# Mutating a minibinder against ribosomal protein uS19

The target was uS19, a protein of the small ribosomal subunit, from Candidatus Micrarchaeota. Its binding site centered on a helix where methionines lie among charged residues, with a histidine and a tryptophan nearby.

The target sequence, possibly a single domain: MITVKKDVWKGYTEEQLKEMPLDQFLKLVNARERRAIKRALEETNMEYRMLIDKVRKMKKSGKVKPIKTHCREAVIIPEWLGLRFLVHNGKEWKPVDITLQRLGRRLGEFSFPVKFIKHSGPGVGATRGSKFVPLK

The starting 89-residue minibinder: GEEELERLMEESEEAREVVELLERLFKKYGMPPYMLVFFSMKFHRDVLRRGKRRIERARELVRDYLGGWLDEEELEEIEEELEKILEKQ

All structures and binding effects here were computed rather than measured, and may be mistaken. Each round made a mutation in the parent, the best binder so far, and only improvements were carried forward.

## Round 1: Y34D

Binder Y34, on helix 3, rested against target E43, M46, R49 and M50 and hydrogen-bonded to D53. With Y34D in place, the binder was predicted to fall far short of the parent. No reliable pose emerged, probably because a short, charged aspartate cannot cover the methionines as a ring does.

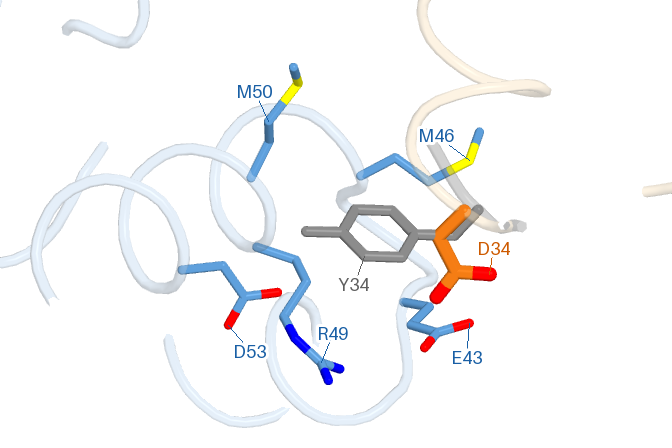
Y34D laid onto the parent's pose, with the old side chain gray, the new one orange, and target E43, M46, R49, M50 and D53 blue. The close-ups each come from a single predicted structure, whose polar contacts are dashed; the text counts only contacts that most of the models share.

## Round 2: D64Q

On helix 4, binder D64 touched target H70 and W93, hydrogen-bonding to the histidine. When D64Q was modeled, the complex was greatly destabilized. The binder's placement became uncertain, suggesting that aspartate's charge or shorter reach mattered.

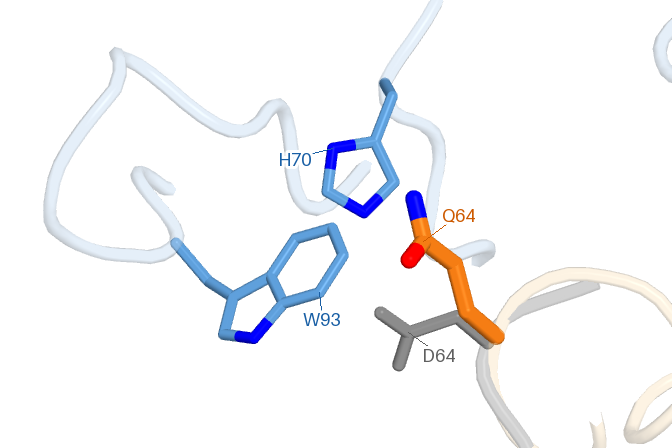
D64Q laid onto the parent's pose, beside target H70 and W93.

## Round 3: V37E

Binder V37, on helix 3, leaned on target M46. What V37E did was reduce predicted binding. Glutamate still reached M46, but a charged group likely suited that greasy neighbor less than valine did.

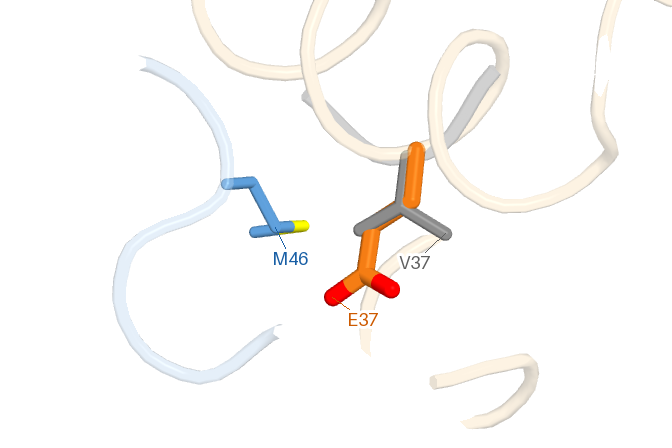
V37E beside target M46.

## Round 4: Y65A

Binder Y65, on helix 4, lay against target E47 and H70 and hydrogen-bonded to E47. All told, the Y65A variant was predicted to bind far more weakly. It had no dependable pose, plausibly because alanine offers neither ring nor hydroxyl.

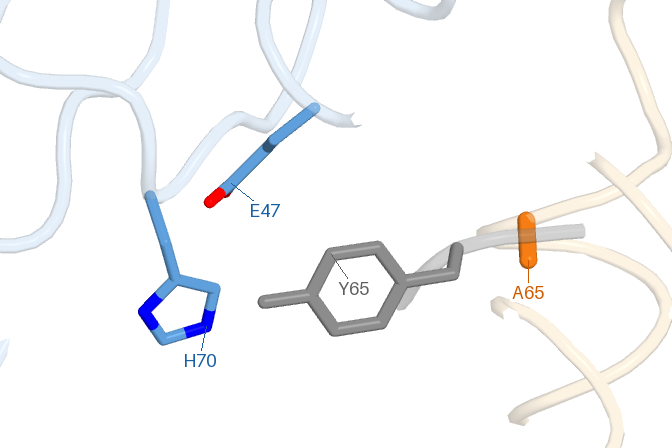
Y65A with target E47 and H70.

## Round 5: Y34N

Asparagine replaced the binder tyrosine spanning target E43, M46, R49, M50 and D53. With Y34N, the modeled binder badly underperformed the parent. Its position was again unresolved, so aspartate's charge was probably not the whole problem in round 1.

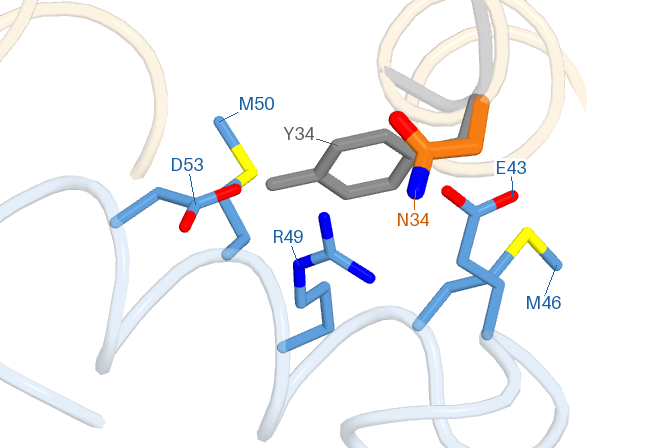
Y34N laid onto the parent's pose, among target E43, M46, R49, M50 and D53.

## Round 6: G67E

Binder G67, in a loop, made a backbone hydrogen bond to target K54. Modeling G67E gave a more stable complex, and this variant became the parent. The bond persisted, and binder W69 gained contact with target M50. Glutamate may have complemented target K54 and K57 from a distance, though no salt bridge appeared.

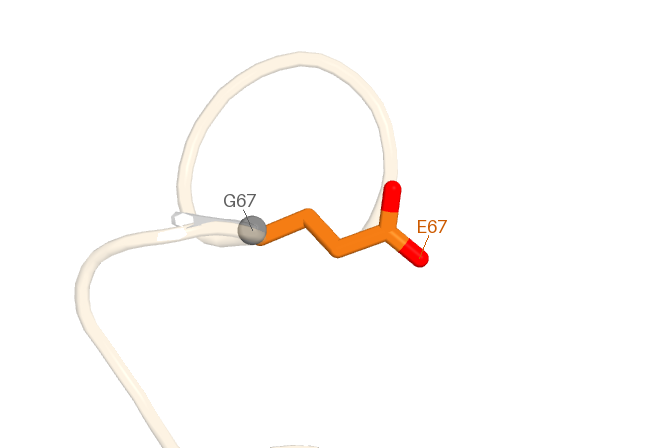
G67E, with no target residue close enough to draw.

## Round 7: W69Y

The binder's loop residue W69 now touched target M50, D53, K54 and K57. The effect of W69Y was to weaken predicted binding. Tyrosine kept only the K54 contact, perhaps because its polar hydroxyl was awkward to bury there.

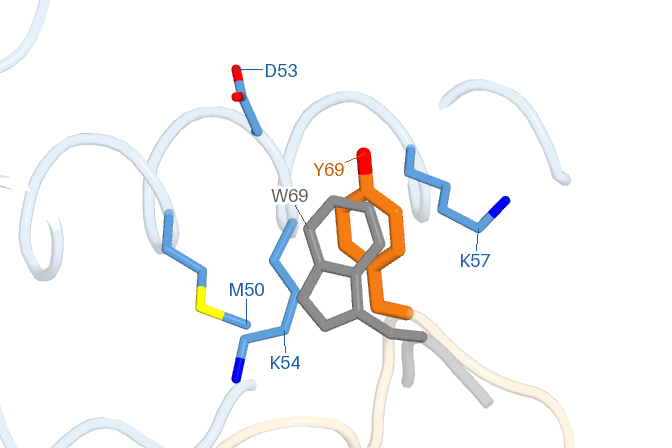
W69Y with target M50, D53, K54 and K57.

## Round 8: E67R

This mutation reversed the charge of binder E67, which had a backbone hydrogen bond to target K54. Overall, the E67R variant was expected to bind much more weakly. Arginine held no lasting target contact, consistent with repulsion by the target's lysines.

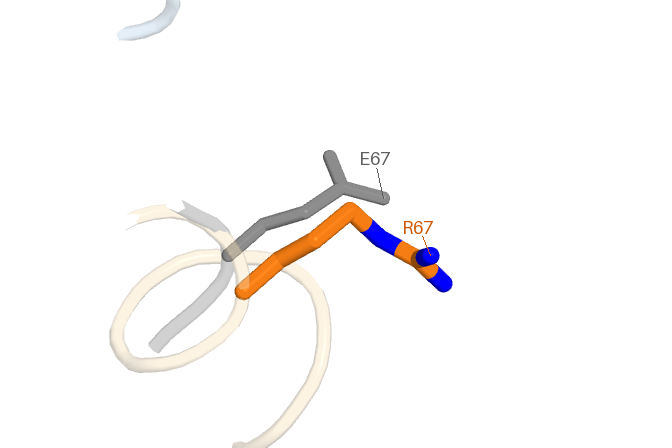
E67R, with no target residue within drawing range.

## Round 9: Y65L

Leucine replaced binder Y65, the partner of target E47 and H70. Carrying Y65L, the binder trailed far behind the parent in the predictions. Leucine merely grazed target M50, so hydrophobic bulk alone apparently could not replace tyrosine.

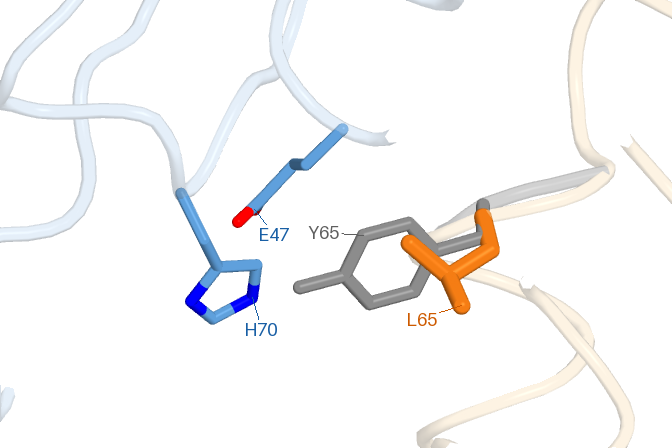
Y65L with target E47 and H70.

## Round 10: F38I

Binder F38, on helix 3, nestled against target M46, E47 and M50. When F38I was modeled, the complex lost much of its stability.

Isoleucine retained only M46. Binder Y34 lost target E43, binder V37 lost target M46, and binder D64 lost its hydrogen bond to target H70. New contacts, including a salt bridge from binder K42 to target E47, did not compensate. The flat ring probably helped seat the whole interface.

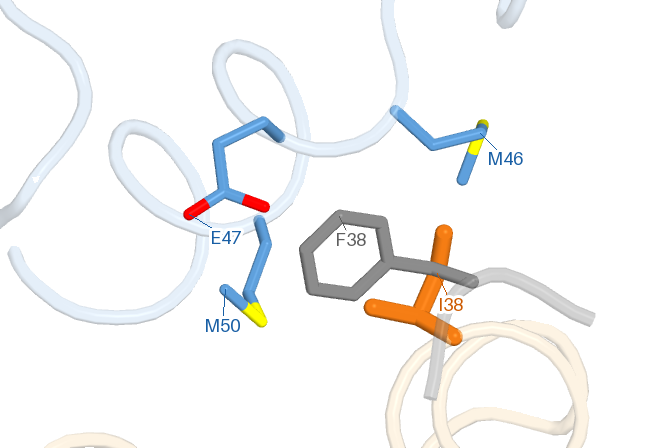
F38I with target M46, E47 and M50.

## Round 11: Y65K

Lysine took the place of binder Y65, next to target E47 and H70. Basically, Y65K cut predicted binding sharply. Although lysine can pair with glutamate, it found no steady target partner. The pose shifted, with binder Y29, M31 and W69 forming new interactions with target K57 while binder V37 and F38 left target M46. Tyrosine likely helped set the orientation.

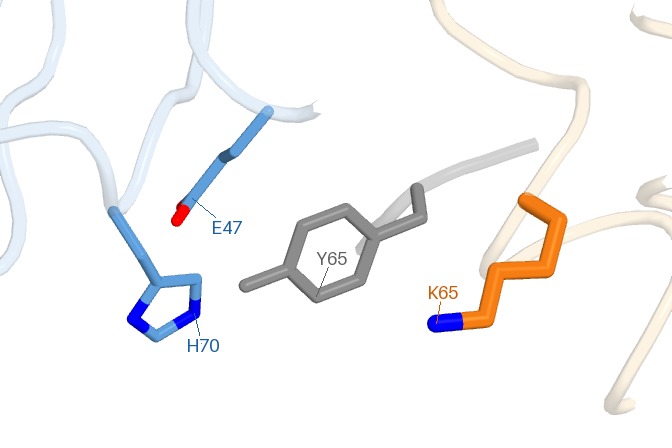
Y65K with target E47 and H70.

## Round 12: M35Y

Binder M35, on helix 3, met target M50. On balance, the M35Y variant had far weaker computed binding. Tyrosine still touched M50, but binder Y65 lost its hydrogen bond to target E47. A rigid ring may have crowded a space that suited flexible methionine.

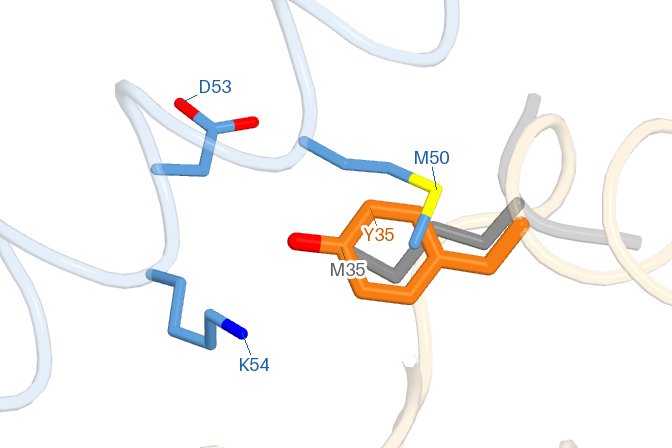
M35Y with target M50, D53 and K54.

## Round 13: W69F

Phenylalanine replaced binder W69, which lay across target M50, D53, K54 and K57. With W69F in place, the binder was predicted to outperform the parent, and the mutation was kept. The smaller ring held M50, D53 and K54 but released K57. This suggested that tyrosine's trouble had been its hydroxyl, though the contacts did not explain the gain over tryptophan.

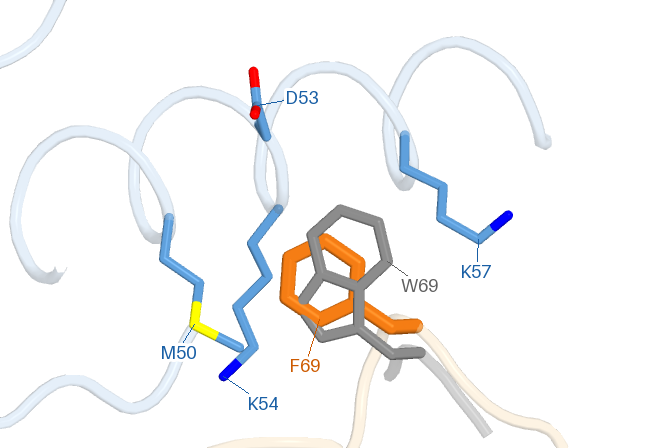
W69F with target M50, D53, K54 and K57.

## Round 14: K88R

Binder K88, on helix 5, had no persistent target contact. When K88R was modeled, the complex was essentially unaffected, and the parent stayed. Arginine also went unpartnered, which probably made the swap immaterial.

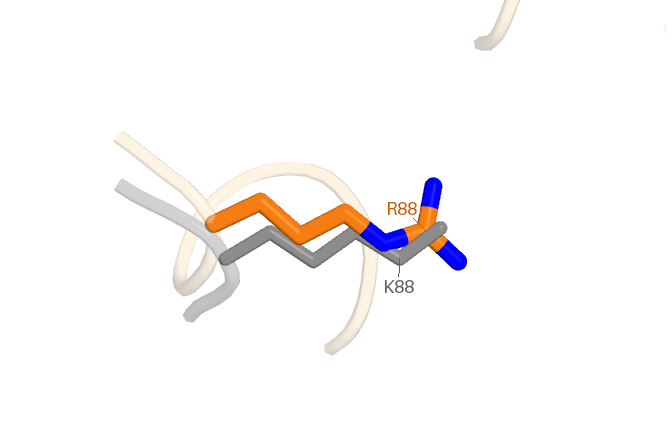
K88R, with no target residue near enough to show.

## Round 15: Y34H

Histidine replaced binder Y34, which covered target E43, M46, R49 and M50 and bonded to D53. What Y34H did was greatly reduce predicted binding. No trustworthy pose was found, so a smaller, more polar ring seemed insufficient.

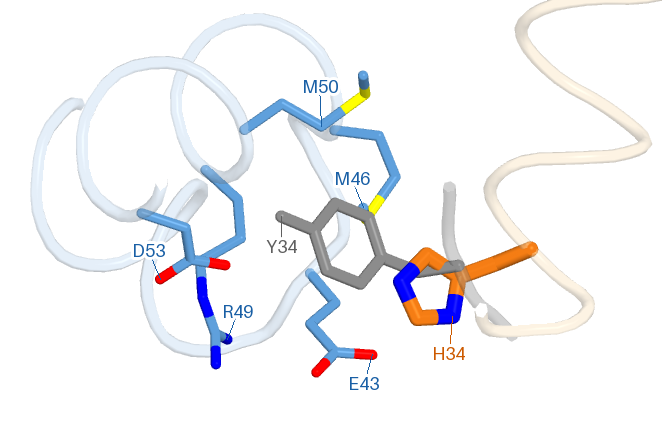
Y34H with target E43, M46, R49, M50 and D53.

## Round 16: F38Y

This mutation added a hydroxyl to binder F38, amid target M46, E47 and M50. All told, the F38Y variant was predicted to bind much less tightly. The ring kept its neighbors, but binder Y65 lost target E47, and binder D64 lost its packing against target H70. The hydroxyl may have disturbed that adjoining patch.

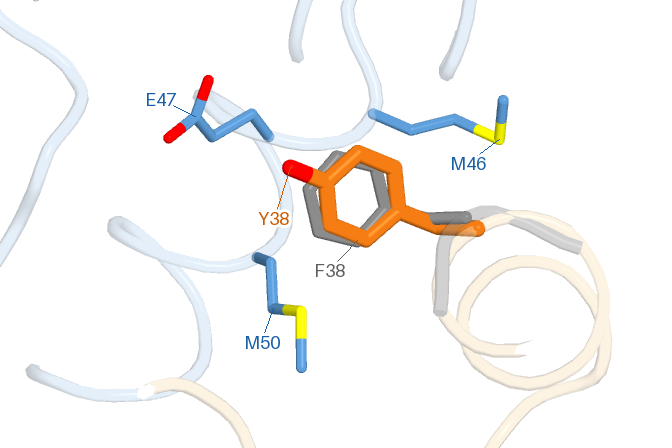
F38Y with target M46, E47 and M50.

## Round 17: H44Y

Binder H44, on helix 3, made no consistent target contact. With H44Y, the modeled binder roughly matched the parent, which was retained. Tyrosine gained no stable contact either, suggesting that this position contributed little.

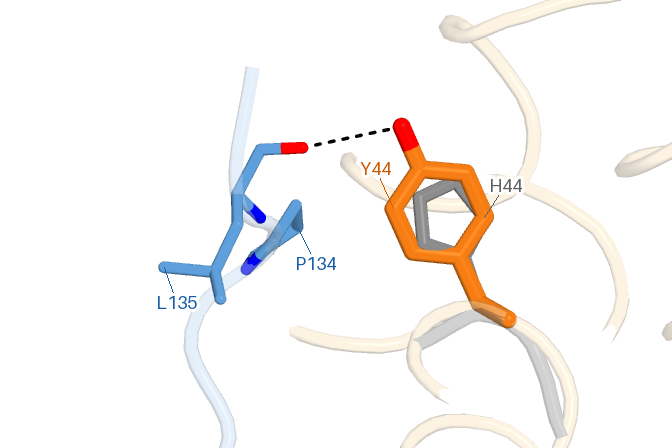
H44Y with the parent laid onto the new pose, near target P134 and L135.

## Round 18: Y34K

Lysine replaced binder Y34 against target E43, M46, R49, M50 and D53. Modeling Y34K left the complex strongly destabilized. Lysine touched E43 and M46 and formed a salt bridge with E43, but gave up R49, M50 and D53. Binder V37 also lost target M46, while binder F69 gained a backbone hydrogen bond to target K57. The new bonds apparently could not replace tyrosine's broad coverage.

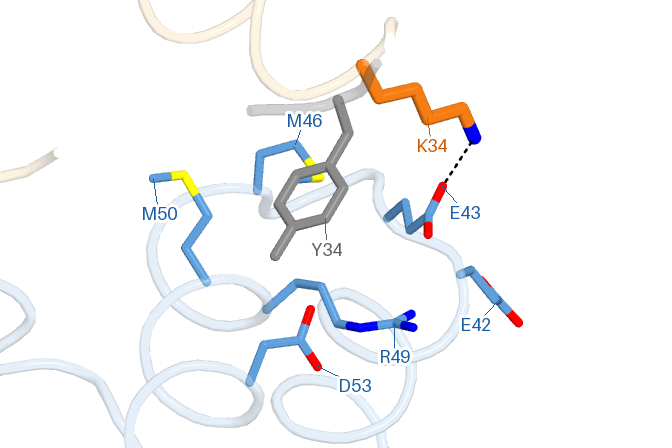
Y34K with target E42, E43, M46, R49, M50 and D53.

## Round 19: K28R

Binder K28, on helix 2, had no regular partner on the target. In effect, K28R left predicted binding about where it was, and it was not kept. Arginine likewise stayed unengaged, and the unchanged charge presumably altered little.

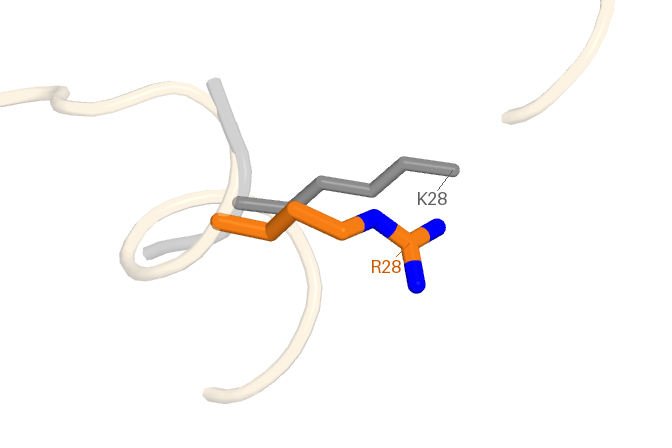
K28R, with no target residue close enough to appear.

## The final design

The best design came from round 13 and combined G67E with W69F. It was predicted to bind far better than the starting binder, with a confidently modeled interface.

Its sequence: GEEELERLMEESEEAREVVELLERLFKKYGMPPYMLVFFSMKFHRDVLRRGKRRIERARELVRDYLEGFLDEEELEEIEEELEKILEKQ

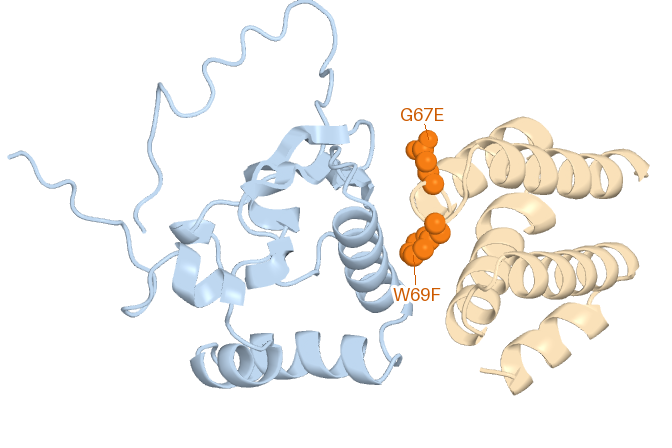
The whole final complex, with the target pale blue, the binder pale orange, and side chains that differ from the start as orange spheres.

## What this target wants from a binder

The predictions favored a hydrophobic cluster on binder helix 3 covering target M46 and M50: tyrosine at 34, also hydrogen-bonding to target D53, flexible methionine at 35, nonpolar valine at 37 and phenylalanine at 38. On binder helix 4, they favored a short, acidic D64 for target H70 and an aromatic, hydrogen-bonding Y65 for target E47. Every replacement tried at these positions weakened predicted binding.

The predicted gains lay in the binder's loop beside target K54, with acidic glutamate at 67 and a plain phenyl ring at 69. Mutations at binder positions 28, 44 and 88, which lacked steady target contacts, made little difference.

The predictions argued against a positive charge at binder position 67, a negative one at 37, a bulky ring at 35, and ring hydroxyls at 38 or 69. They also argued against trading binder Y34 or Y65 for lysine: even beside the target's acidic residues, a well-fitted tyrosine was favored over an opposite charge.